Substitutions in an antibody Fv directed at a DUF7768 domain-containing protein

The target was a bacterial DUF7768 domain-containing protein, with the sequence: MTNKEYRPLVYICSKYRGDIKTNVENARKYCRFAIENMTIPIAPHLLYPQFMNDDDPNERYLAVHTINYVLLGKCRVLWVFGKEFSDGMQREIDIAKRRKMKIRYFSEEKEEQA

The starting Fv, numbered sequentially along each chain, was: VH: QVQLQQSGPRLVRPSQTLSLTCAISGDSISDWGSKWSWIRQSPSRGLEWLGRTRVGISGGNKYAVSVESRITVNPDTSRNQFTLQLNSVTPEDTALYYCARSNSYFGGSSYFDYWGQGTLVTVSS VL: QSALTQPASVSGSPGQSITISCTGTSSDMGEYSYVHWYQQHPDKAPKVLLYETSKRSSGVSSRFSGSKSGNTASLTISGLQAEDQADYHCQSYDRSAGLVFGGGTKLTVL

The predicted pose of the binder on its target:
Amino acid sequence: MTNKEYRPLVYICSKYRGDIKTNVENARKYCRFAIENMTIPIAPHLLYPQFMNDDDPNERYLAVHTINYVLLGKCRVLWVFGKEFSDGMQREIDIAKRRKMKIRYFSEEKEEQA
Amino acid sequence: QVQLQQSGPRLVRPSQTLSLTCAISGDSISDWGSKWSWIRQSPSRGLEWLGRTRVGISGGNKYAVSVESRITVNPDTSRNQFTLQLNSVTPEDTALYYCARSNSYFGGSSYFDYWGQGTLVTVSS
Amino acid sequence: QSALTQPASVSGSPGQSITISCTGTSSDMGEYSYVHWYQQHPDKAPKVLLYETSKRSSGVSSRFSGSKSGNTASLTISGLQAEDQADYHCQSYDRSAGLVFGGGTKLTVL
């Protein structure tokens, strides 16, 4: 049943590695944008790096293949930001396509792409 | 531009504590996206990672097993710097010491993109 | 211990291609492990060349390439030039030892 005040969970898919300061700041802006558009944003790349050991490839594997995979499966929609997709972003997009999730693409300026 | 400037004594006597400081400019130690390490280099062992700090992160301090009983890496957010303390030194701790930033994490990119100038520390009586 | 093994030295003539190997075990060079490579000129701090096994750092010539197969990573330098004469270090992570480096390889350009 749909409630008019219902806010769907949205998985925020954006760059992280590389220029981490810029990418984190952008991801926060994307989460703000999601809130402003009546959704509940889920951004694992803003949360899990704060306590997981990303030097350890086994922890990276756990994050990608269990944590992010499960969280993506709990979200209604995937929102993808940016023009170029990292390997991690591409994996999330591919999973969403296989699950037939709705995917919306945005520029870094939060303008939806065709 | 990120720069790491090292300081500290170059001669330390056996059994004492080796203390070095790394001052950061062009970046903030409080930015949880960065990790701040000490690495040393000697002819016999090559490059050797000693430990790191990461401000604001649970489990942000990690140390190499070979030195974990003797090492402390401490951030100083008010001065935008971090320190190495290595206790109970022996001549085997003689090395060129570097501080370095790691700018990667979740997703597998933990490499050192900025390094200090190096401090040659001799442990001798 | 999980130390990464590199040849102590390699040499080549200008214009040739050379390869430097970095061999570990499944604990530091396994399927999901990444390897990083550093170039170090005399009296200078190391500088990252390649990260995540094959990705070039900003400003690094395409003459430098990297790969990993099994527990061995390879750094290949094509079109060898005099300024390539330096020490080269590989780096990975071991769960029990932490961040680990290879012993280093001295490249001589003849």

All structures and effects on binding described here were computed, and none was measured.

The first variant, heavy Y105T, was expected to be a weaker binder than the starting design, which served as the initial reference. The substitution exchanged an aromatic ring in CDR-H3 for a small polar side chain. Neither Fv could be placed reliably on the target, so contacts offered no explanation, and the tyrosine was retained.

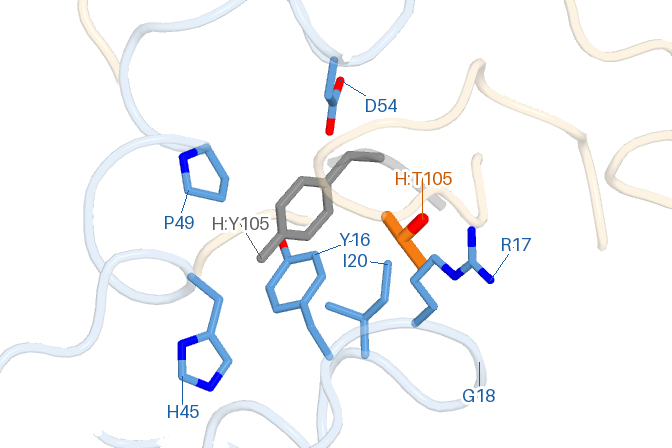
Heavy Y105T near target Y16, R17, I20 and D54, with the old side chain in gray, the new one in orange and target residues in blue. The close-ups each come from a single predicted structure, whose polar contacts are dashed; only those that persist from model to model count as bonds in the text.

Heavy G33I + heavy F106I + light S33G was expected to bind about as well as the reference. These substitutions lay in CDR-H1, CDR-H3 and CDR-L1, respectively. The binding mode remained uncertain, their separate effects could not be resolved, and none was carried forward.

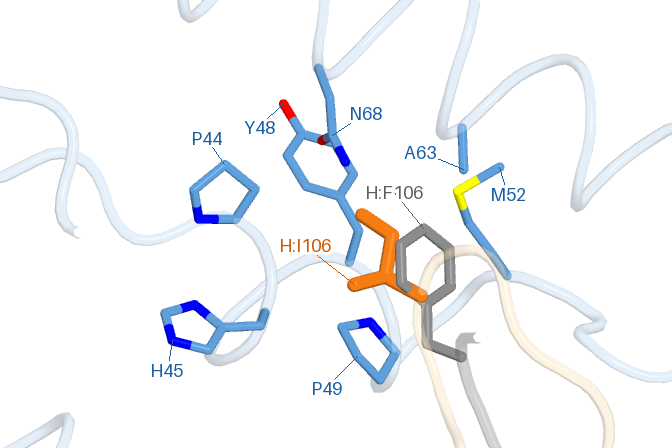
Heavy F106I with target P44, H45, Y48, P49 and N68.

With heavy N103F, the Fv was expected to be a much stronger binder, and this variant became the reference. The asparagine had no assignable contacts because the complex was poorly defined, whereas the phenylalanine in CDR-H3 lay against target Y16 and I20. Covering these aromatic and aliphatic side chains with a hydrophobic group probably helped settle the loop on the target.

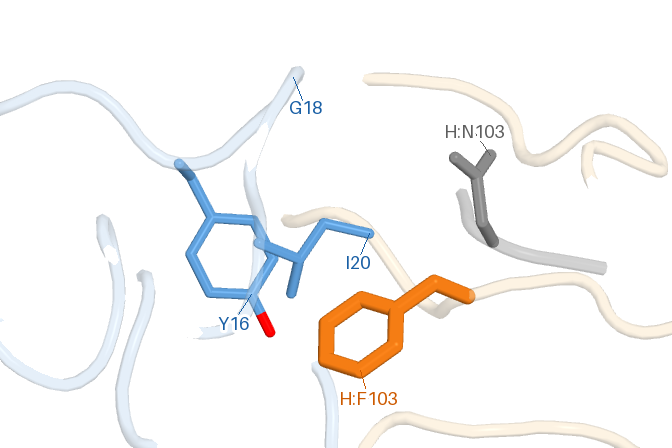
Heavy N103F with target Y16, G18 and I20.

Heavy F103L + heavy F106Y + light Y32R left predicted binding essentially unchanged and was not adopted. The leucine kept the contact with target I20 but not that with Y16. Heavy F106 had sat among target P44, H45, Y48, P49, A63, I67 and N68; the tyrosine occupied the same site, traded I67 for Y16 and formed a hydrogen bond to N68. In CDR-L1, arginine reproduced the tyrosine's backbone hydrogen bond to target R60 and its packing against Y61. The largely conserved contacts were consistent with the neutral result.

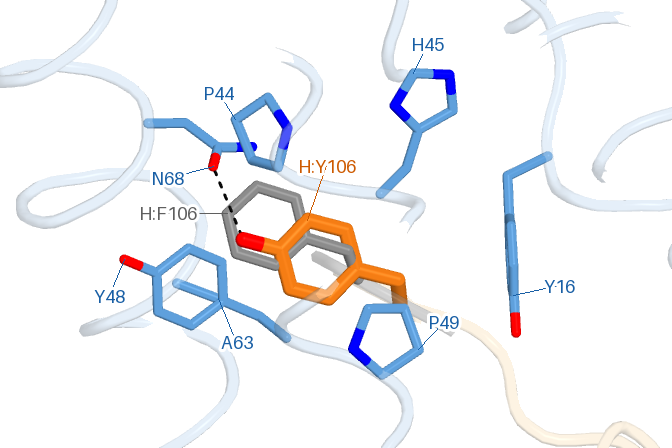
Heavy F106Y among target Y16, P44, H45, Y48, P49, A63 and N68.

The variant heavy Y105E + heavy F106Y + light Y32R was expected to be a stronger binder and replaced the reference. Heavy Y105 had rested against target Y16, R17 and I20. The glutamate instead formed a salt bridge with R17 while preserving the backbone hydrogen bond to target D54. Heavy Y106 and light R32 made the same contacts as in the preceding variant. Elsewhere, heavy S104 gained a hydrogen bond to the backbone of target P49, while the links from heavy S110 to target D55 and from light K55 to target D87 disappeared. The new charge pair was a plausible source of the gain, but the two triple variants also differed at heavy position 103, so Y105E was not isolated.

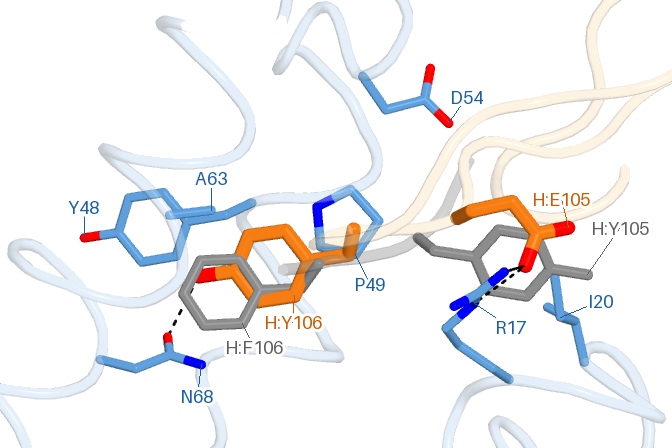
Heavy Y105E and heavy F106Y with target R17, I20, Y48, P49, D54 and N68.

Heavy G107N was expected to make the Fv a much weaker binder and was discarded. The CDR-H3 glycine had only grazed target R60 and V64, whereas the asparagine packed against V64 and made a backbone hydrogen bond to target R91. Although other hydrogen bonds also appeared, heavy Y106 lost contact with target Y16, and heavy S110 lost its hydrogen bonding to target D54. This suggested that a side chain here disturbed the loop at a cost exceeding the value of the added contacts.

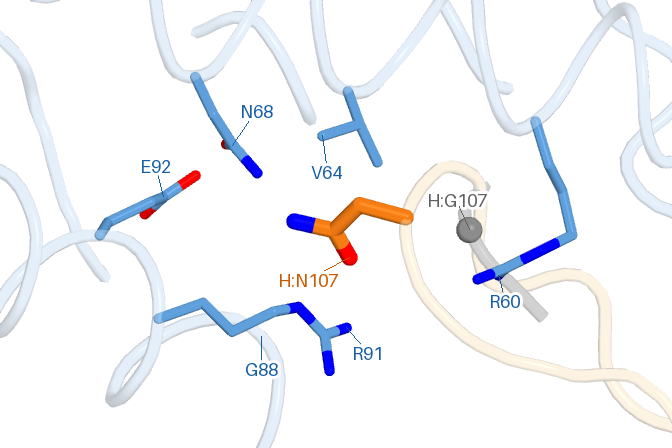
Heavy G107N with target R60, V64 and R91.

A weaker binder was also expected from heavy I57M + heavy G107A + light R95N, so the reference stood. In CDR-H2, methionine lay against target Q50 as isoleucine had. The alanine, like the glycine, only brushed target R60 and V64, and in CDR-L3 the marginal contact with target D56 and N58 narrowed to D56. Hydrogen bonds were lost between heavy S104 and the backbone of target P49, and between the heavy S110 backbone and target D54. That pattern again fitted a need for glycine at heavy position 107, although the other substitutions could have contributed.

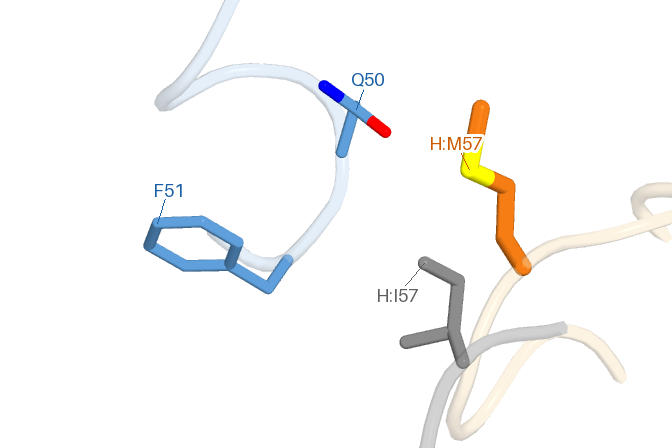
Heavy I57M with target Q50 and F51.

The single substitution light E52S gave what was expected to be a much weaker binder. The CDR-L2 glutamate had formed a salt bridge with target R17, whereas the short, neutral serine made no persistent contact with the target. Heavy S104, Y106 and S110 also lost interactions, and a restored salt bridge between light K55 and target D87 evidently did not compensate. An acidic partner for R17 therefore appeared important at this position, and the glutamate was kept.

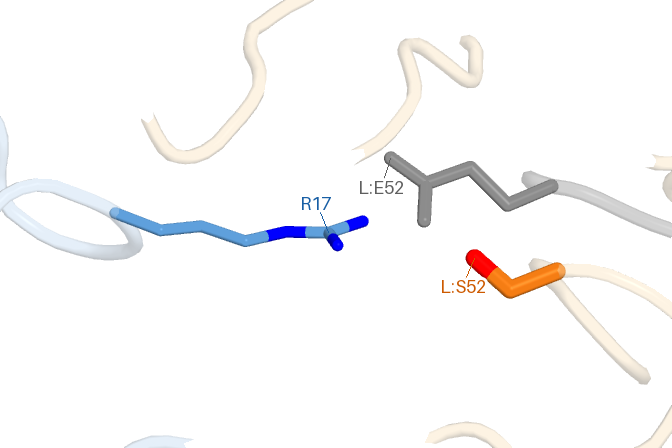
Light E52S with target R17.

Heavy G33L was expected to be a stronger binder and became the reference. The CDR-H1 glycine had not engaged the target consistently, but the leucine reached target Y16, I20, K21 and V24. It probably extended the hydrophobic coverage begun by heavy F103, with the aliphatic part of target K21 offering additional surface. This apparently outweighed the loss of heavy W32 packing against target V24 and of the hydrogen bond from heavy S104 to target P49.

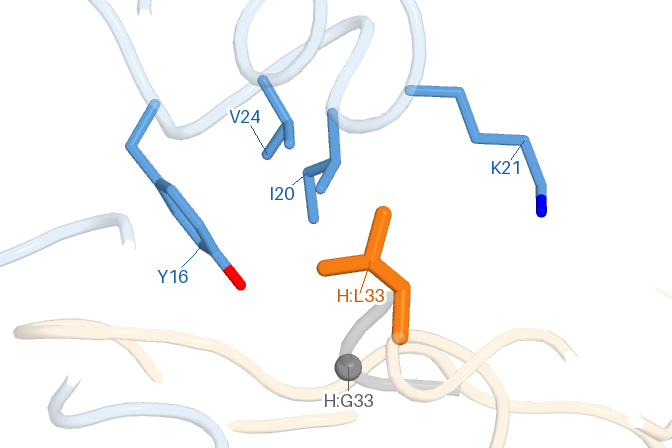
Heavy G33L with target Y16, I20, K21 and V24.

No appreciable change in binding was predicted for heavy I57V. Shortening the side chain reduced its packing against target Q50 to a glancing contact, which suggested that this interaction contributed little. The isoleucine stayed in the reference.

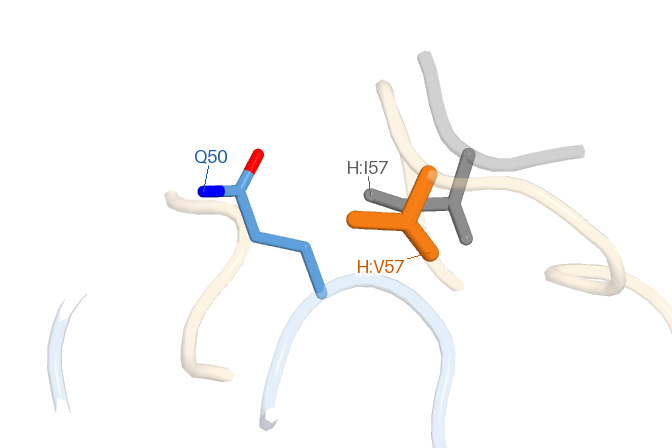
Heavy I57V with target Q50.

The Fv carrying heavy G108K was expected to be a much weaker binder and was set aside. The CDR-H3 glycine had made only slight contact with target R17, D54 and R60. The lysine lay against R17 and brought its positive charge close to target R91, while heavy E105 lost its packing against D54. Repulsion and crowding in this arginine-rich region were likely causes, and gains elsewhere, including a salt bridge from heavy K35 to target D55, did not rescue the variant.

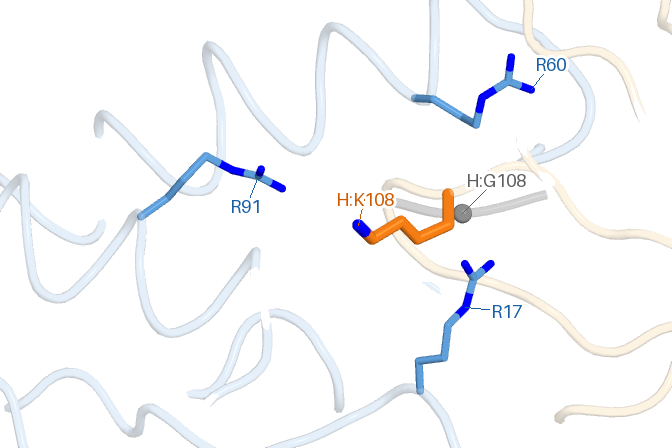
Heavy G108K with target R17, R60 and R91.

Heavy F103Y + light E52F + light Y93R was likewise expected to be a much weaker binder than the reference, which was retained. Heavy Y103 contacted target I20 and K21 just as the phenylalanine had. Light F52 rested against target R17 but could not form the salt bridge. In CDR-L3, light Y93 had hydrogen-bonded to target N53 and packed against D55 and D56, whereas the arginine engaged only D55, through packing, a salt bridge and a hydrogen bond to its backbone. Removal of the light E52 charge was a reasonable explanation given the result for E52S, but the effect could not be assigned to any one substitution.

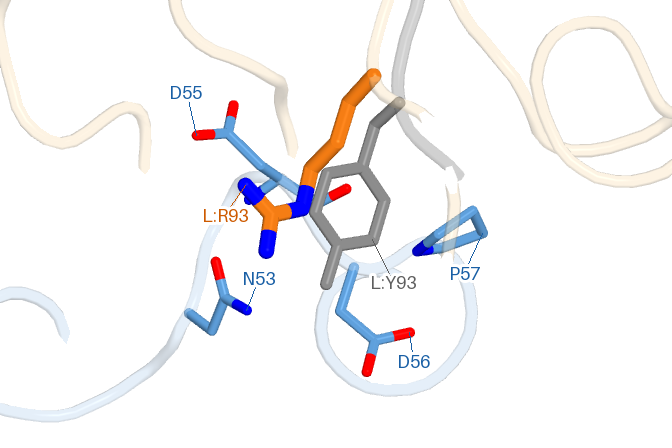
Light Y93R with target N53, D55, D56 and P57.

Combining heavy F103L + heavy S109A + light R95S produced a variant expected to be a stronger binder, and it was taken as the reference. The leucine kept contact with target I20 and released K21, which gained a hydrogen bond from heavy S34. In CDR-H3, alanine sat against target R60 as serine had, and light S95 gave up the arginine's faint contact with target D56 and N58. These modest changes did not clearly explain the improvement, and no substitution could be credited individually.

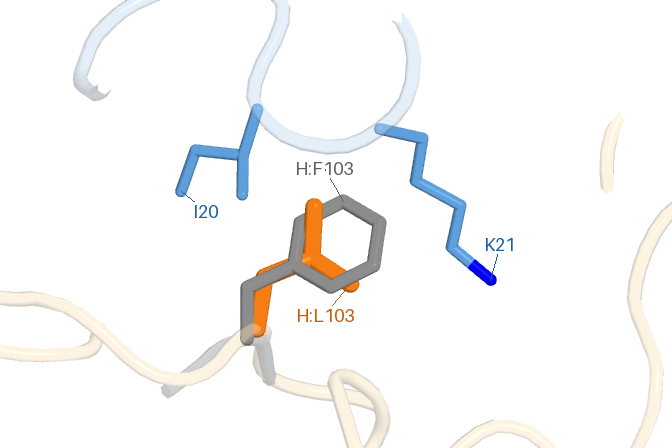
Heavy F103L with target I20 and K21.

Light Y34E was expected to be neither a stronger nor a weaker binder and was not adopted. The CDR-L1 tyrosine had packed against target R60, whereas the glutamate scarcely reached it. No salt bridge formed despite the complementary charges, and the aromatic contact appeared dispensable.

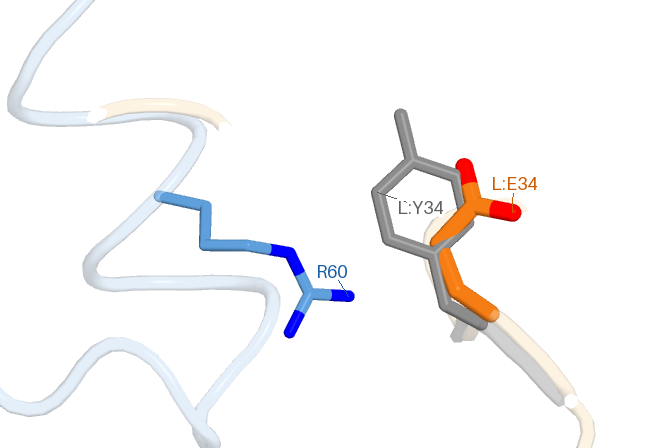
Light Y34E with target R60.

The best design overall carried heavy G33L + N103L + Y105E + F106Y + S109A and light Y32R + R95S. It had a confidently modelled interface and was expected to be a much stronger binder than the starting Fv. Its sequence was: VH: QVQLQQSGPRLVRPSQTLSLTCAISGDSISDWLSKWSWIRQSPSRGLEWLGRTRVGISGGNKYAVSVESRITVNPDTSRNQFTLQLNSVTPEDTALYYCARSLSEYGGASYFDYWGQGTLVTVSS VL: QSALTQPASVSGSPGQSITISCTGTSSDMGERSYVHWYQQHPDKAPKVLLYETSKRSSGVSSRFSGSKSGNTASLTISGLQAEDQADYHCQSYDSSAGLVFGGGTKLTVL

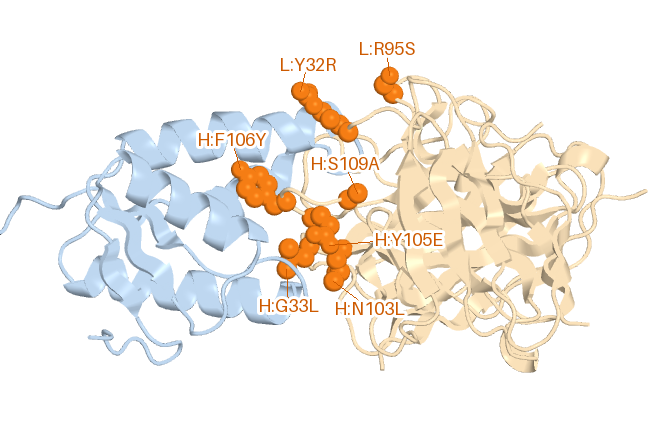
The whole final complex, with the target in pale blue, the binder in pale orange and side chains that differ from the start as orange spheres.

Taken together, the predictions favored hydrophobic side chains at heavy positions 33 and 103, covering the target surface around I20. Leucine at 33 and phenylalanine at 103 were each supported by a single substitution, and leucine also served at 103 in combination. Heavy position 106 held an aromatic ring among target P44, H45, Y48, P49 and A63, although tyrosine was not shown to be better than phenylalanine on its own.

Near target R17, the predictions favored acidic side chains, most clearly light E52. Heavy E105 entered as part of a favorable combination, but in the final model it contacted target D54 without the earlier salt bridge to R17. Heavy K35 and S110 supplied charged and hydrogen-bonding partners for D54, heavy D27 and D31 paired with target K21, and light Y93 engaged target N53 and D55 to P57, though none of these was tested alone. Heavy position 57 and light position 34 tolerated the single substitutions tried. The changes to avoid, according to the predictions, were removing the negative charge at light position 52 and replacing the glycines at heavy positions 107 and 108, whether with a polar side chain that added contacts or with a positive charge beside the target's arginines.